Side-chain swaps in a minibinder against a laminin G domain-containing protein

The target is a laminin G domain-containing protein from Capitella teleta, possibly a single domain of it: MASAYLLLVLMISQVQGGPNGEEPVDTVGNDNDEEVDWCSAPMTVGKVFTGRRIVDRVIFEDFEDEILFAKIGFTADGEEFMLTPRRYGNSSRLLVQQGYVEPGNEAHRYISEPLSTDGIRIEIVDNFLTIFNGTTTDSAAAFIHTNESVSGRFRLLDVTTYITNLTMKIPCKGWY

The site is a set of strands and their adjoining loops. The starting binder is a helical, 63-residue design: NERRRRFRRRLQRLMRLLKEDIARLAREVKRDDTPRSRYRLQSAQYDLLDAIRDDLAFRRRYR

Here is the predicted structure of the unmutated complex.
């Protein structure tokens, strides 16, 4: 819990939109989406978010372009994941890279079916880390990872967007 | 042709931003040289090469 204040300070110092422009929309927070009090921060092309938030879900939405290129780093279950929604031919797909890789070695790589522009949702429930092709749990899963030691939360690392502005949303309980 | 011009502008912007990332990540490797920091740098370098390849393919198709 000592890191709650530190994480809030880091978020404010790394995300200009949150404390400067938009106030979070406050509602009573719960475990399901209808009762979640979402806090949002605009992610501007070329800016790197390095806030290191610990959350159980995050949404990236409000894409201004059908062509995606972003890098979303996080750790879960002691492993580093790098998500890269990016162009593959005529569509955008999600590249998922899992694990640490030394030069010359391959990471575990997975390329999803074509993405929509509705958004991307990352969520942990029980032992499942799911990345959705969309902002709701009704969306198709783009990637599923399961491990008995998944802690029910993950830590965001660096988030960068290269082609389209977007909005990052997390439960306000995860802001500090 | 507006769609084509918009796509080209976005590719150029992507390449510029990836070059900036590579510079930042190179400084991180210099500061803290680990398998993780080296991997991040290498990944950005491959992403830039892919973007350059896409730009070249686009130029050949739509001069």
């Amino acid at each position: 819990m000592a890191s709650a204040y530190l994480l809030l300070v880091l978020m404010i110092s790394q995300v200009q939109g949150g404390p400067n422009g938009e106030e979070p929309v406050d509602t009573v927070g719960n475990d399901n989406d209808e009762e979640v009090d979402w806090c949002s921060a605009p992610m501007t092309v070329g800016k790197v978010f390095t806030g290191r938030r610990i959350v159980d879900r995050v949404i990236f939405e409000d894409f201004e372009d059908e062509i995606l290129f972003a890098k979303i780093g996080f750790t879960a279950d002691g492993e580093e994941f790098m998500l890269t929604p990016r162009r593959y031919g005529n569509s955008s797909r999600l590249l998922v890279q899992q694990g640490y890789v030394e030069p010359g070695n391959e990471a575990h790589r997975y390329i999803s079916e074509p993405l929509s522009t509705d958004g991307i949702r990352i969520e942990i429930v029980d032992n499942f880390l799911t990345i959705f092709n969309g902002t709701t749990t009704d969306s198709a899963a783009a990637f599923i990872h399961t491990n008995e030691s998944v802690s029910g939360r993950f830590r965001l690392l660096d988030v960068t967007t290269y082609i389209t502005n977007l909005t990052m949303k997390i439960p306000c309980k995860g802001w500090y | 042709n507006e769609r084509r011009r918009r796509f080209r502008r976005r590719l150029q912007r992507l390449m510029r931003l990836l070059k900036e990332d590579i510079a930042r990540l190179a400084r991180e490797v210099k500061r803290d040289d680990t398998p993780r920091s080296r991997y991040r740098l290498q990944s950005a370098q491959y992403d830039l090469l892919d973007a350059i390849r896409d730009d070249l393919a686009f130029r050949r198709r739509y001069r």

The target strands present hydrophobic Ile67, Phe69 and Met82 among charged Lys71, Glu80, Arg86 and Asp158, while the loops add Asp65, Tyr100, Tyr162 and Ile163. Binder helix 1 lies mainly against target Tyr162 and Ile163, and helix 2 meets the charged strand residues. All structures and effects on binding are a prediction model's estimates, presumably reasonable but not measured.

Variant 1. Together, Phe7Trp, Ser43Pro, Asp50Met and Asp54Asn lower the predicted affinity. In the starting binder, Phe7 rests on target Ile67 and Arg87, while Asp50 and Asp54 form salt bridges with target Arg86 and Arg87, respectively. The variant cannot be placed reliably. Lost charge pairs or a proline within helix 2 could be responsible, and the start remains the working design.

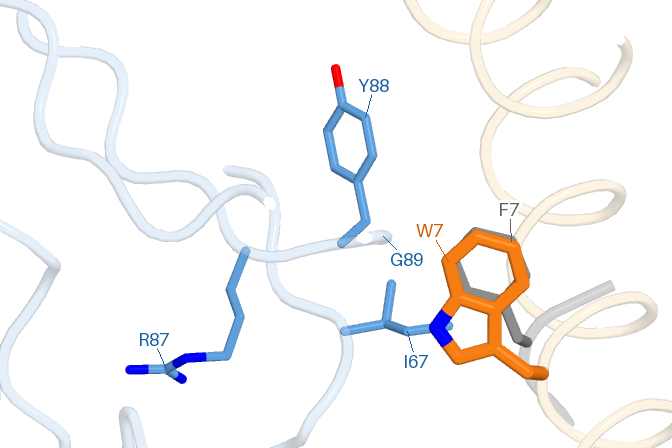
Phe7Trp with target Ile67, Arg87, Tyr88 and Gly89; close-ups show the old side chain gray, the new one orange and target residues blue. Dashes in these pictures mark polar contacts in a single prediction; a bond that most other predictions lack is treated as absent in the text.

Variant 2. The swap here is Arg38Asn, and predicted binding holds. Neither side chain keeps a lasting contact with the target, which probably explains the indifference. The swap is not kept.

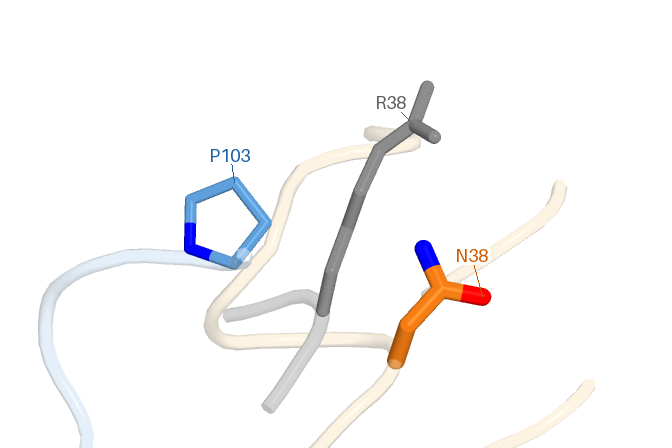
Arg38Asn, shown with target Pro103.

Variant 3. According to the model, combining Arg13Phe, Leu14Ala, Leu17Ala and Leu18Ile likely diminishes binding. The original leucines gather around target Tyr162, and binder Leu14 also reaches target Phe69 and Ile163. No dependable binding mode emerges afterwards. The alanines may hollow out this hydrophobic patch, though no swap is tested separately here.

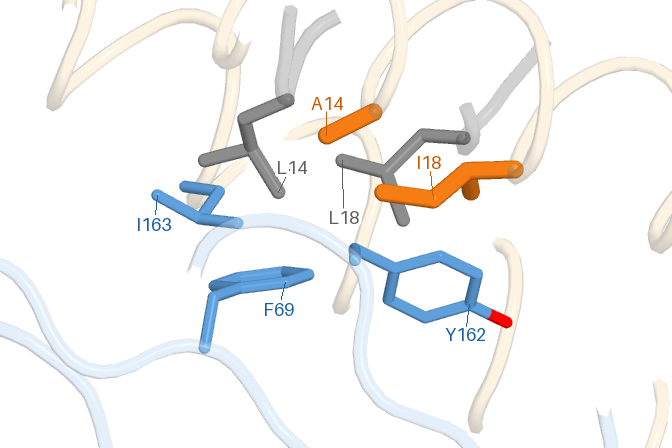
Leu14Ala and Leu18Ile with target Phe69, Tyr162 and Ile163.

Variant 4. The net prediction for Arg10His is essentially unaffected binding. Histidine gives up the salt bridge to target Asp65, keeps contact with Ile163 and adds Ile67. The bridge therefore seems dispensable, or the new packing offsets its loss. The working design retains Arg10.

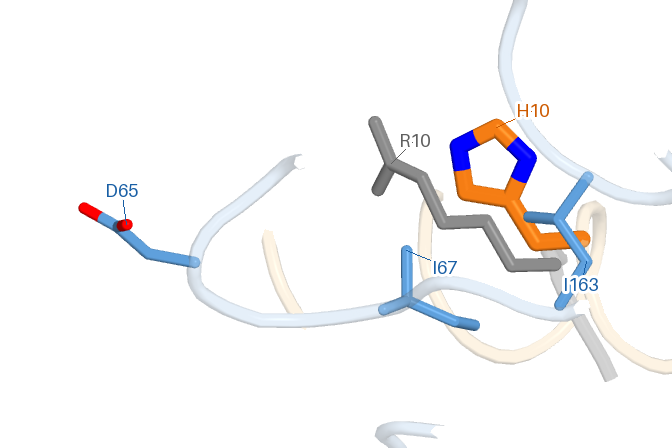
Arg10His with target Asp65, Ile67 and Ile163.

Variant 5. Leu17Met leaves this binder's predicted affinity about the same. The flexible methionine lies against target Tyr162, as leucine does, and extends to target Val45. The extra contact brings no evident benefit, and the swap is set aside.

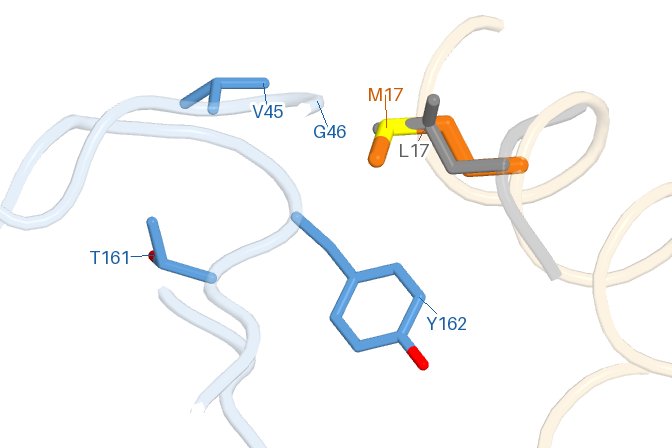
Leu17Met with target Val45, Gly46, Thr161 and Tyr162.

Variant 6. With Leu14Phe as the sole swap, modelled binding worsens. Binder Leu14 sits against target Phe69, Tyr162 and Ile163, whereas the variant's placement is uncertain. Since both side chains are hydrophobic, the likely difficulty is fitting a larger, rigid ring into this space.

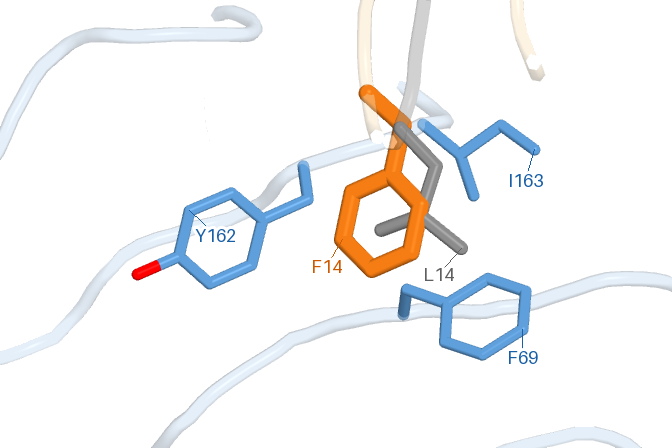
Leu14Phe with target Phe69, Tyr162 and Ile163.

Variant 7. The model indicates that Leu17Asn, Arg36Tyr, Asp54Gln and Arg59Val together likely enhance binding by a large margin. Binder Asn17 stays against target Tyr162 and adds a hydrogen bond to its backbone, which a leucine side chain cannot make. Binder Tyr36 trades a salt bridge with target Glu80 for packing across Glu80, Met82, Leu157 and Asp158, plus a hydrogen bond to Asp158. Binder Gln54 loses the bridge to target Arg87 and only grazes Arg86, while position 59 makes no stable contact before or after. No single swap can take the credit, and all four enter the working design.

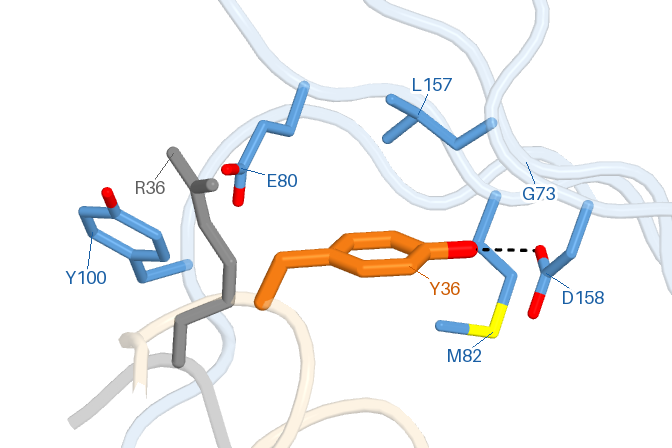
Arg36Tyr with target Gly73, Glu80, Met82, Tyr100, Leu157 and Asp158.

Variant 8. The overall result of Phe7His, Arg24Trp, Glu28Phe and Asp47Thr is far poorer predicted binding. Beforehand, binder Asp47 touches target Phe69 and pairs with Lys71 and Arg86, binder Arg24 meets target Val48, and binder positions 7 and 28 make little or no contact. The new complex is too uncertain to interpret, but removing the acid at position 47 is a plausible cause.

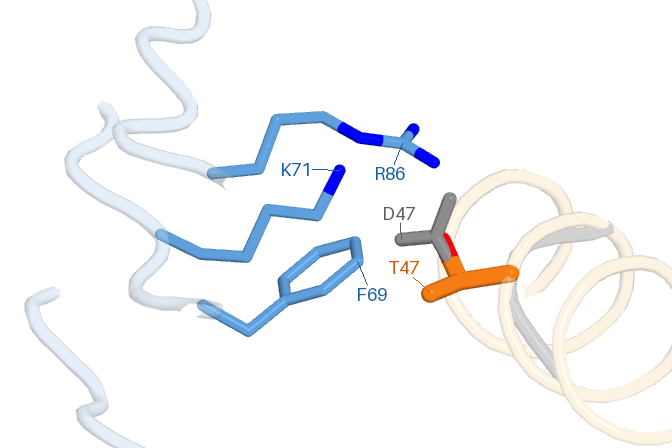
Asp47Thr with target Phe69, Lys71 and Arg86, the variant laid onto the earlier design's pose.

Variant 9. Introducing Phe7Met, Arg10Glu, Arg24Leu and Pro35Ala sharply lowers the computed affinity. Binder Met7 gains contact with target Glu66, and binder Glu10 with target Ile67 and Ile163. However, binder positions 24 and 35 let go of target Val48 and Tyr100, and binder Arg40 leaves target Lys71 and Met82. These losses may contribute, as may placing an acid near target Asp65 and Glu66.

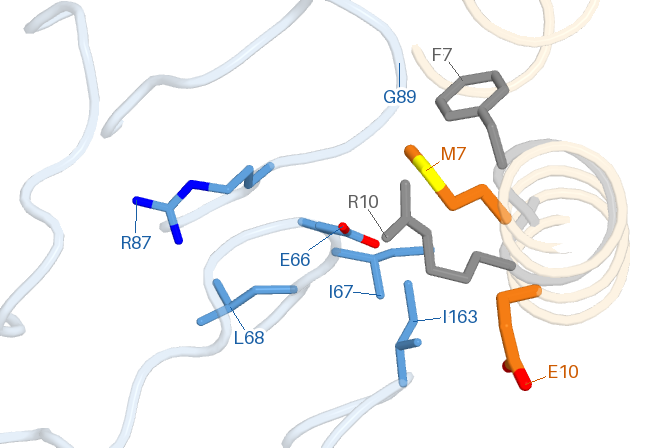
Arg10Glu and Phe7Met with target Glu66, Ile67, Leu68, Arg87, Gly89 and Ile163.

Variant 10. Here the swaps are Arg10Lys, Arg13Ile, Asn17Leu and Tyr39Arg, and predicted binding worsens. Binder Lys10 pairs with target Asp65, and position 13 stays on target Ile163. Binder Leu17 forfeits the hydrogen bond to the target Tyr162 backbone, while position 39 exchanges target Met82, Gln97 and Val101 for Tyr100. Hydrogen bonds to target Asp158 and Thr160 also disappear, so lost polar contacts may collectively explain the decline.

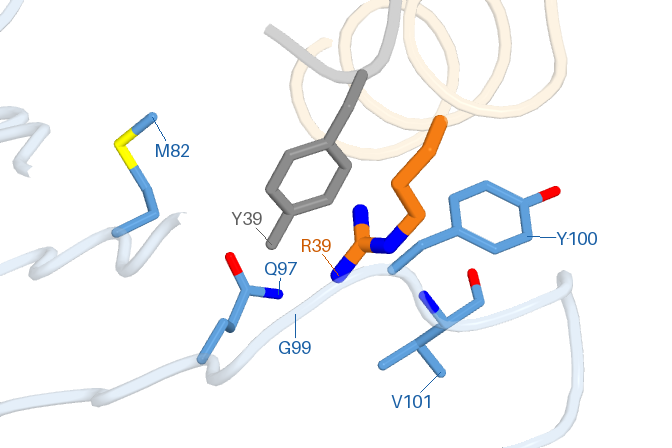
Tyr39Arg with target Met82, Gln97, Gly99, Tyr100 and Val101.

Variant 11. By the model's estimate, Asp47Glu likely diminishes binding. Glutamate retains contact with target Phe69 and the salt bridge to Arg86, but loses the bridge to Lys71. Binder Arg40 also loses its packing against target Lys71 and its hydrogen bond to Tyr162. With charge unchanged, the extra methylene probably misplaces the carboxylate.

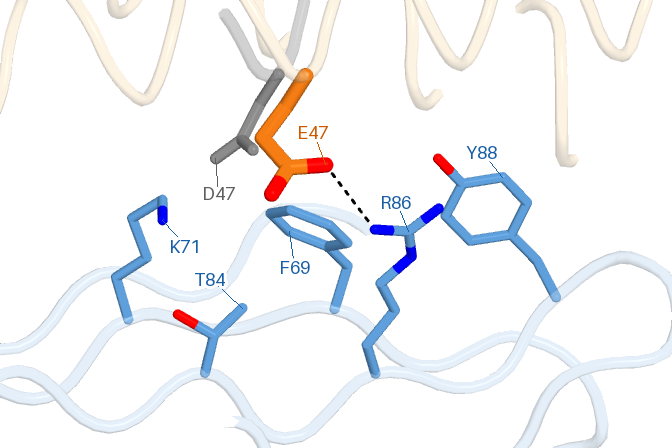
Asp47Glu with target Phe69, Lys71, Thr84, Arg86 and Tyr88.

Variant 12. On balance, the reversal Tyr36Arg leaves modelled binding about level. Arginine abandons tyrosine's broad packing and its hydrogen bond to target Asp158, but restores the salt bridge to Glu80 and touches Tyr100. This suggests that the gain in variant 7 does not depend on Tyr36, which nevertheless stays in the working design.

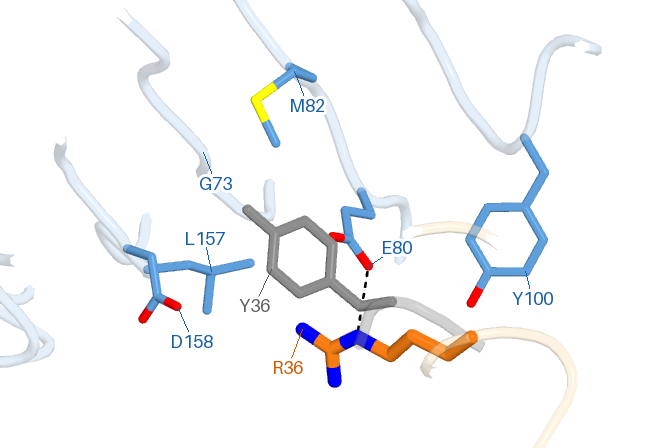
Tyr36Arg with target Gly73, Glu80, Met82, Tyr100, Leu157 and Asp158.

Variant 13. On its own, Tyr39Arg raises the predicted affinity. Tyrosine lies against target Met82 and Val101 and hydrogen-bonds to Gln97. Arginine instead runs along target Glu80, Gly99 and Tyr100, forming a salt bridge with Glu80 and a hydrogen bond to the Gly99 backbone. A flexible polar side chain may suit this spot better than a ring. Arg39 joins the working design, and the decline in variant 10 now appears to involve its companion swaps.

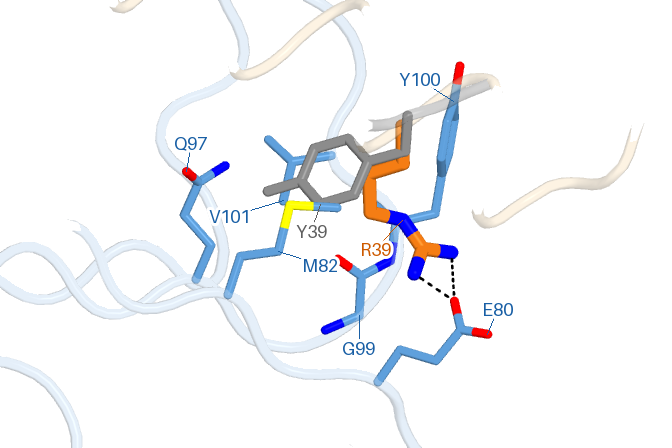
Tyr39Arg with target Glu80, Met82, Gln97, Gly99, Tyr100 and Val101.

Variant 14. In the case of Arg39Phe, computed binding worsens. The ring spreads over target Glu80, Phe81, Met82, Gln97, Gly99 and Tyr100, but cannot supply arginine's salt bridge or hydrogen bond. Taken with the tyrosine result, this suggests that an aromatic ring is less suitable here, even when it touches more of the target.

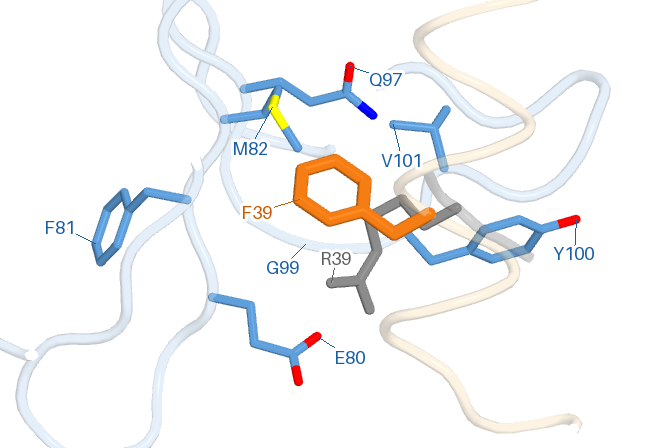
Arg39Phe with target Glu80, Phe81, Met82, Gln97, Gly99, Tyr100 and Val101.

Variant 15. The model suggests that Arg10Tyr, Leu14Phe, Asp21Tyr and Ser43Asn together likely weaken binding greatly. In the working design, Arg10 pairs with target Asp65, while Asp21 and Ser43 hydrogen-bond to target Tyr162 and Lys71, respectively. The variant has no well-defined docking position. Added rings may crowd helix 1 and displace its polar contacts, and Leu14Phe is already unfavorable alone in variant 6.

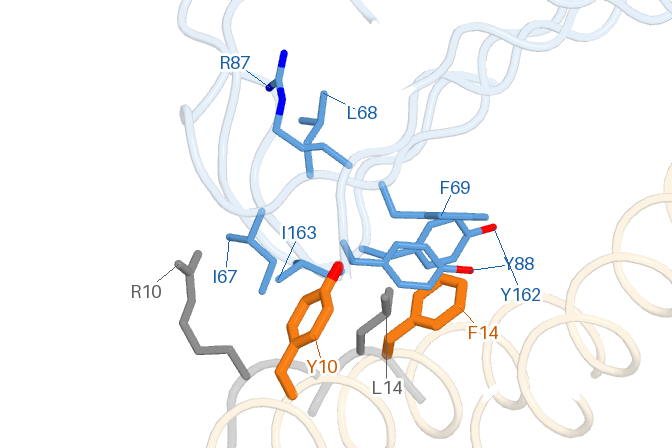
Leu14Phe and Arg10Tyr with target Ile67, Leu68, Phe69, Arg87, Tyr88, Tyr162 and Ile163.

Variant 16. The outcome for Arg39Thr is little change in expected binding. Threonine contacts target Glu80, Met82 and Gly99 without a salt bridge, and binder Gln42 gains a hydrogen bond to target Gln97. Positive charge thus seems optional at position 39, and arginine's advantage may lie partly in replacing a ring. Arg39 is retained.

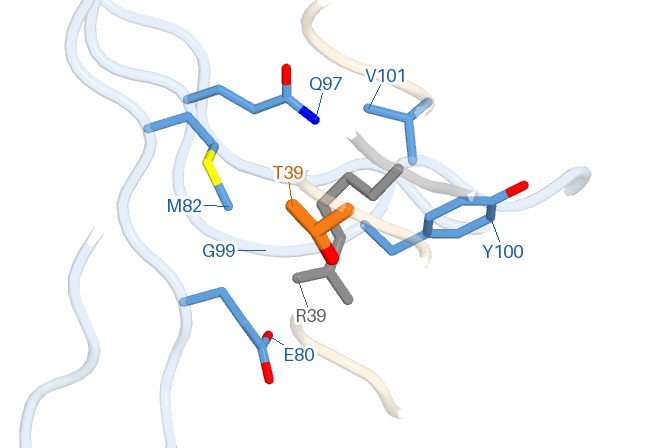
Arg39Thr with target Glu80, Met82, Gln97, Gly99, Tyr100 and Val101.

Variant 17. Asp47Asn greatly lowers this binder's predicted affinity. The neutral amide, similar in size to the acid, still touches target Phe69 but loses the salt bridge to Lys71. The binder shifts, with its Arg24 leaving target Val48 and its Tyr36 leaving target Asp158. Alongside variant 11, this implies that both charge and reach matter at position 47.

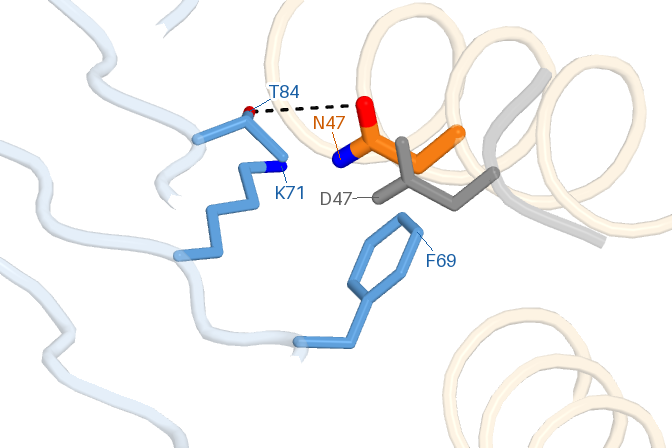
Asp47Asn with target Phe69, Lys71 and Thr84.

Variant 18. The swap examined is Tyr46Arg, and modelled binding holds. Tyrosine leans on target Pro103 and hydrogen-bonds to the Gly104 backbone, whereas arginine merely brushes target Gln97. These loop contacts apparently add little, although the working design keeps Tyr46.

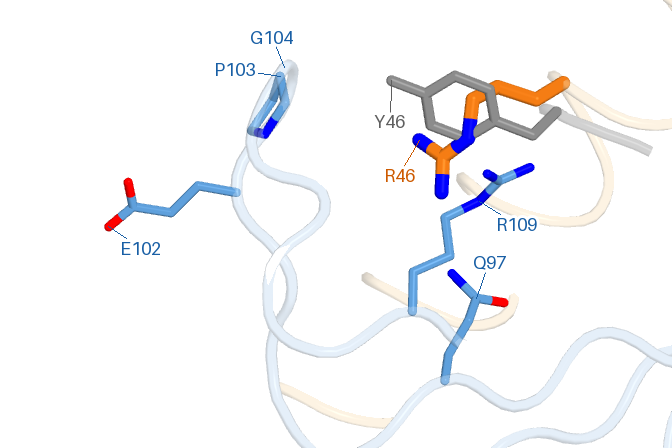
Tyr46Arg with target Gln97, Glu102, Pro103, Gly104 and Arg109.

Variant 19. According to the model, Leu18Ile likely enhances binding. Both isomers rest against target Tyr162. Elsewhere, binder Arg39 loses packing with target Glu80 and Gly99, and binder Arg40 loses a hydrogen bond to target Thr160, so the contacts do not explain the gain. The swap is kept.

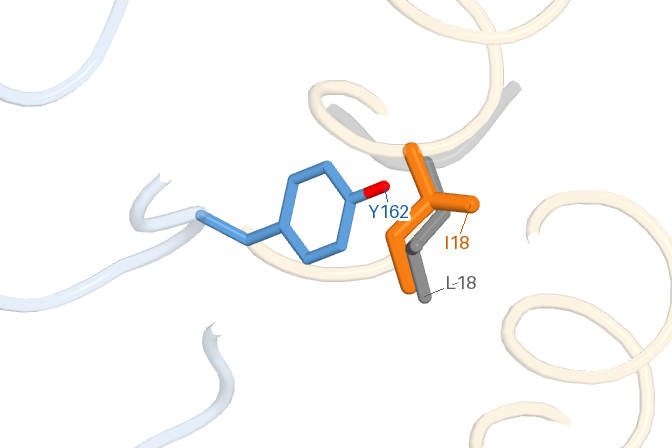
Leu18Ile with target Tyr162.

Variant 19 is the best design overall, with a confidently modelled interface and far better predicted binding than the start. It carries Leu17Asn, Leu18Ile, Arg36Tyr, Tyr39Arg, Asp54Gln and Arg59Val: NERRRRFRRRLQRLMRNIKEDIARLAREVKRDDTPYSRRRLQSAQYDLLDAIRQDLAFVRRYR

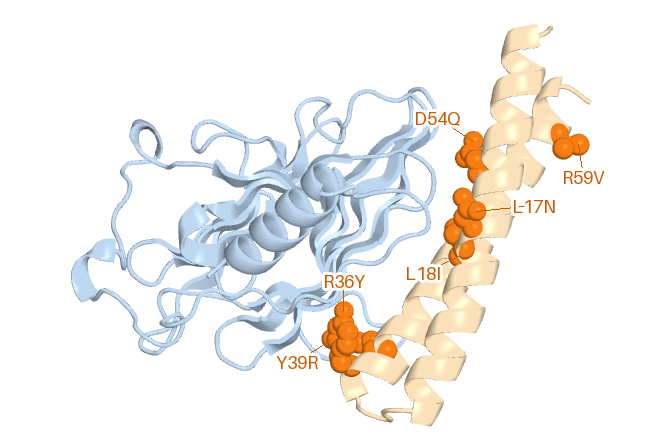
The whole final complex, with the target pale blue, the binder pale orange and side chains that differ from the start as orange spheres.

On binder helix 1, the predictions favor medium-sized aliphatic side chains around target Tyr162: leucine at position 14, which also meets target Phe69 and Ile163, and isoleucine at 18. Beside them, binder Asn17 and Asp21 hydrogen-bond to the same tyrosine. Asn17 is a plausible contributor to the large predicted gain, although no variant isolates it.

On helix 2, the clearest preference is aspartate at position 47, paired with target Lys71. Position 39 favors a polar, non-aromatic residue near target Glu80, either arginine or threonine, while position 36 accepts tyrosine or arginine. Binder positions 10, 38 and 46 each tolerate the single swap tried. The predictions argue against lengthening or neutralizing binder Asp47 and against aromatic rings at positions 14 and 39.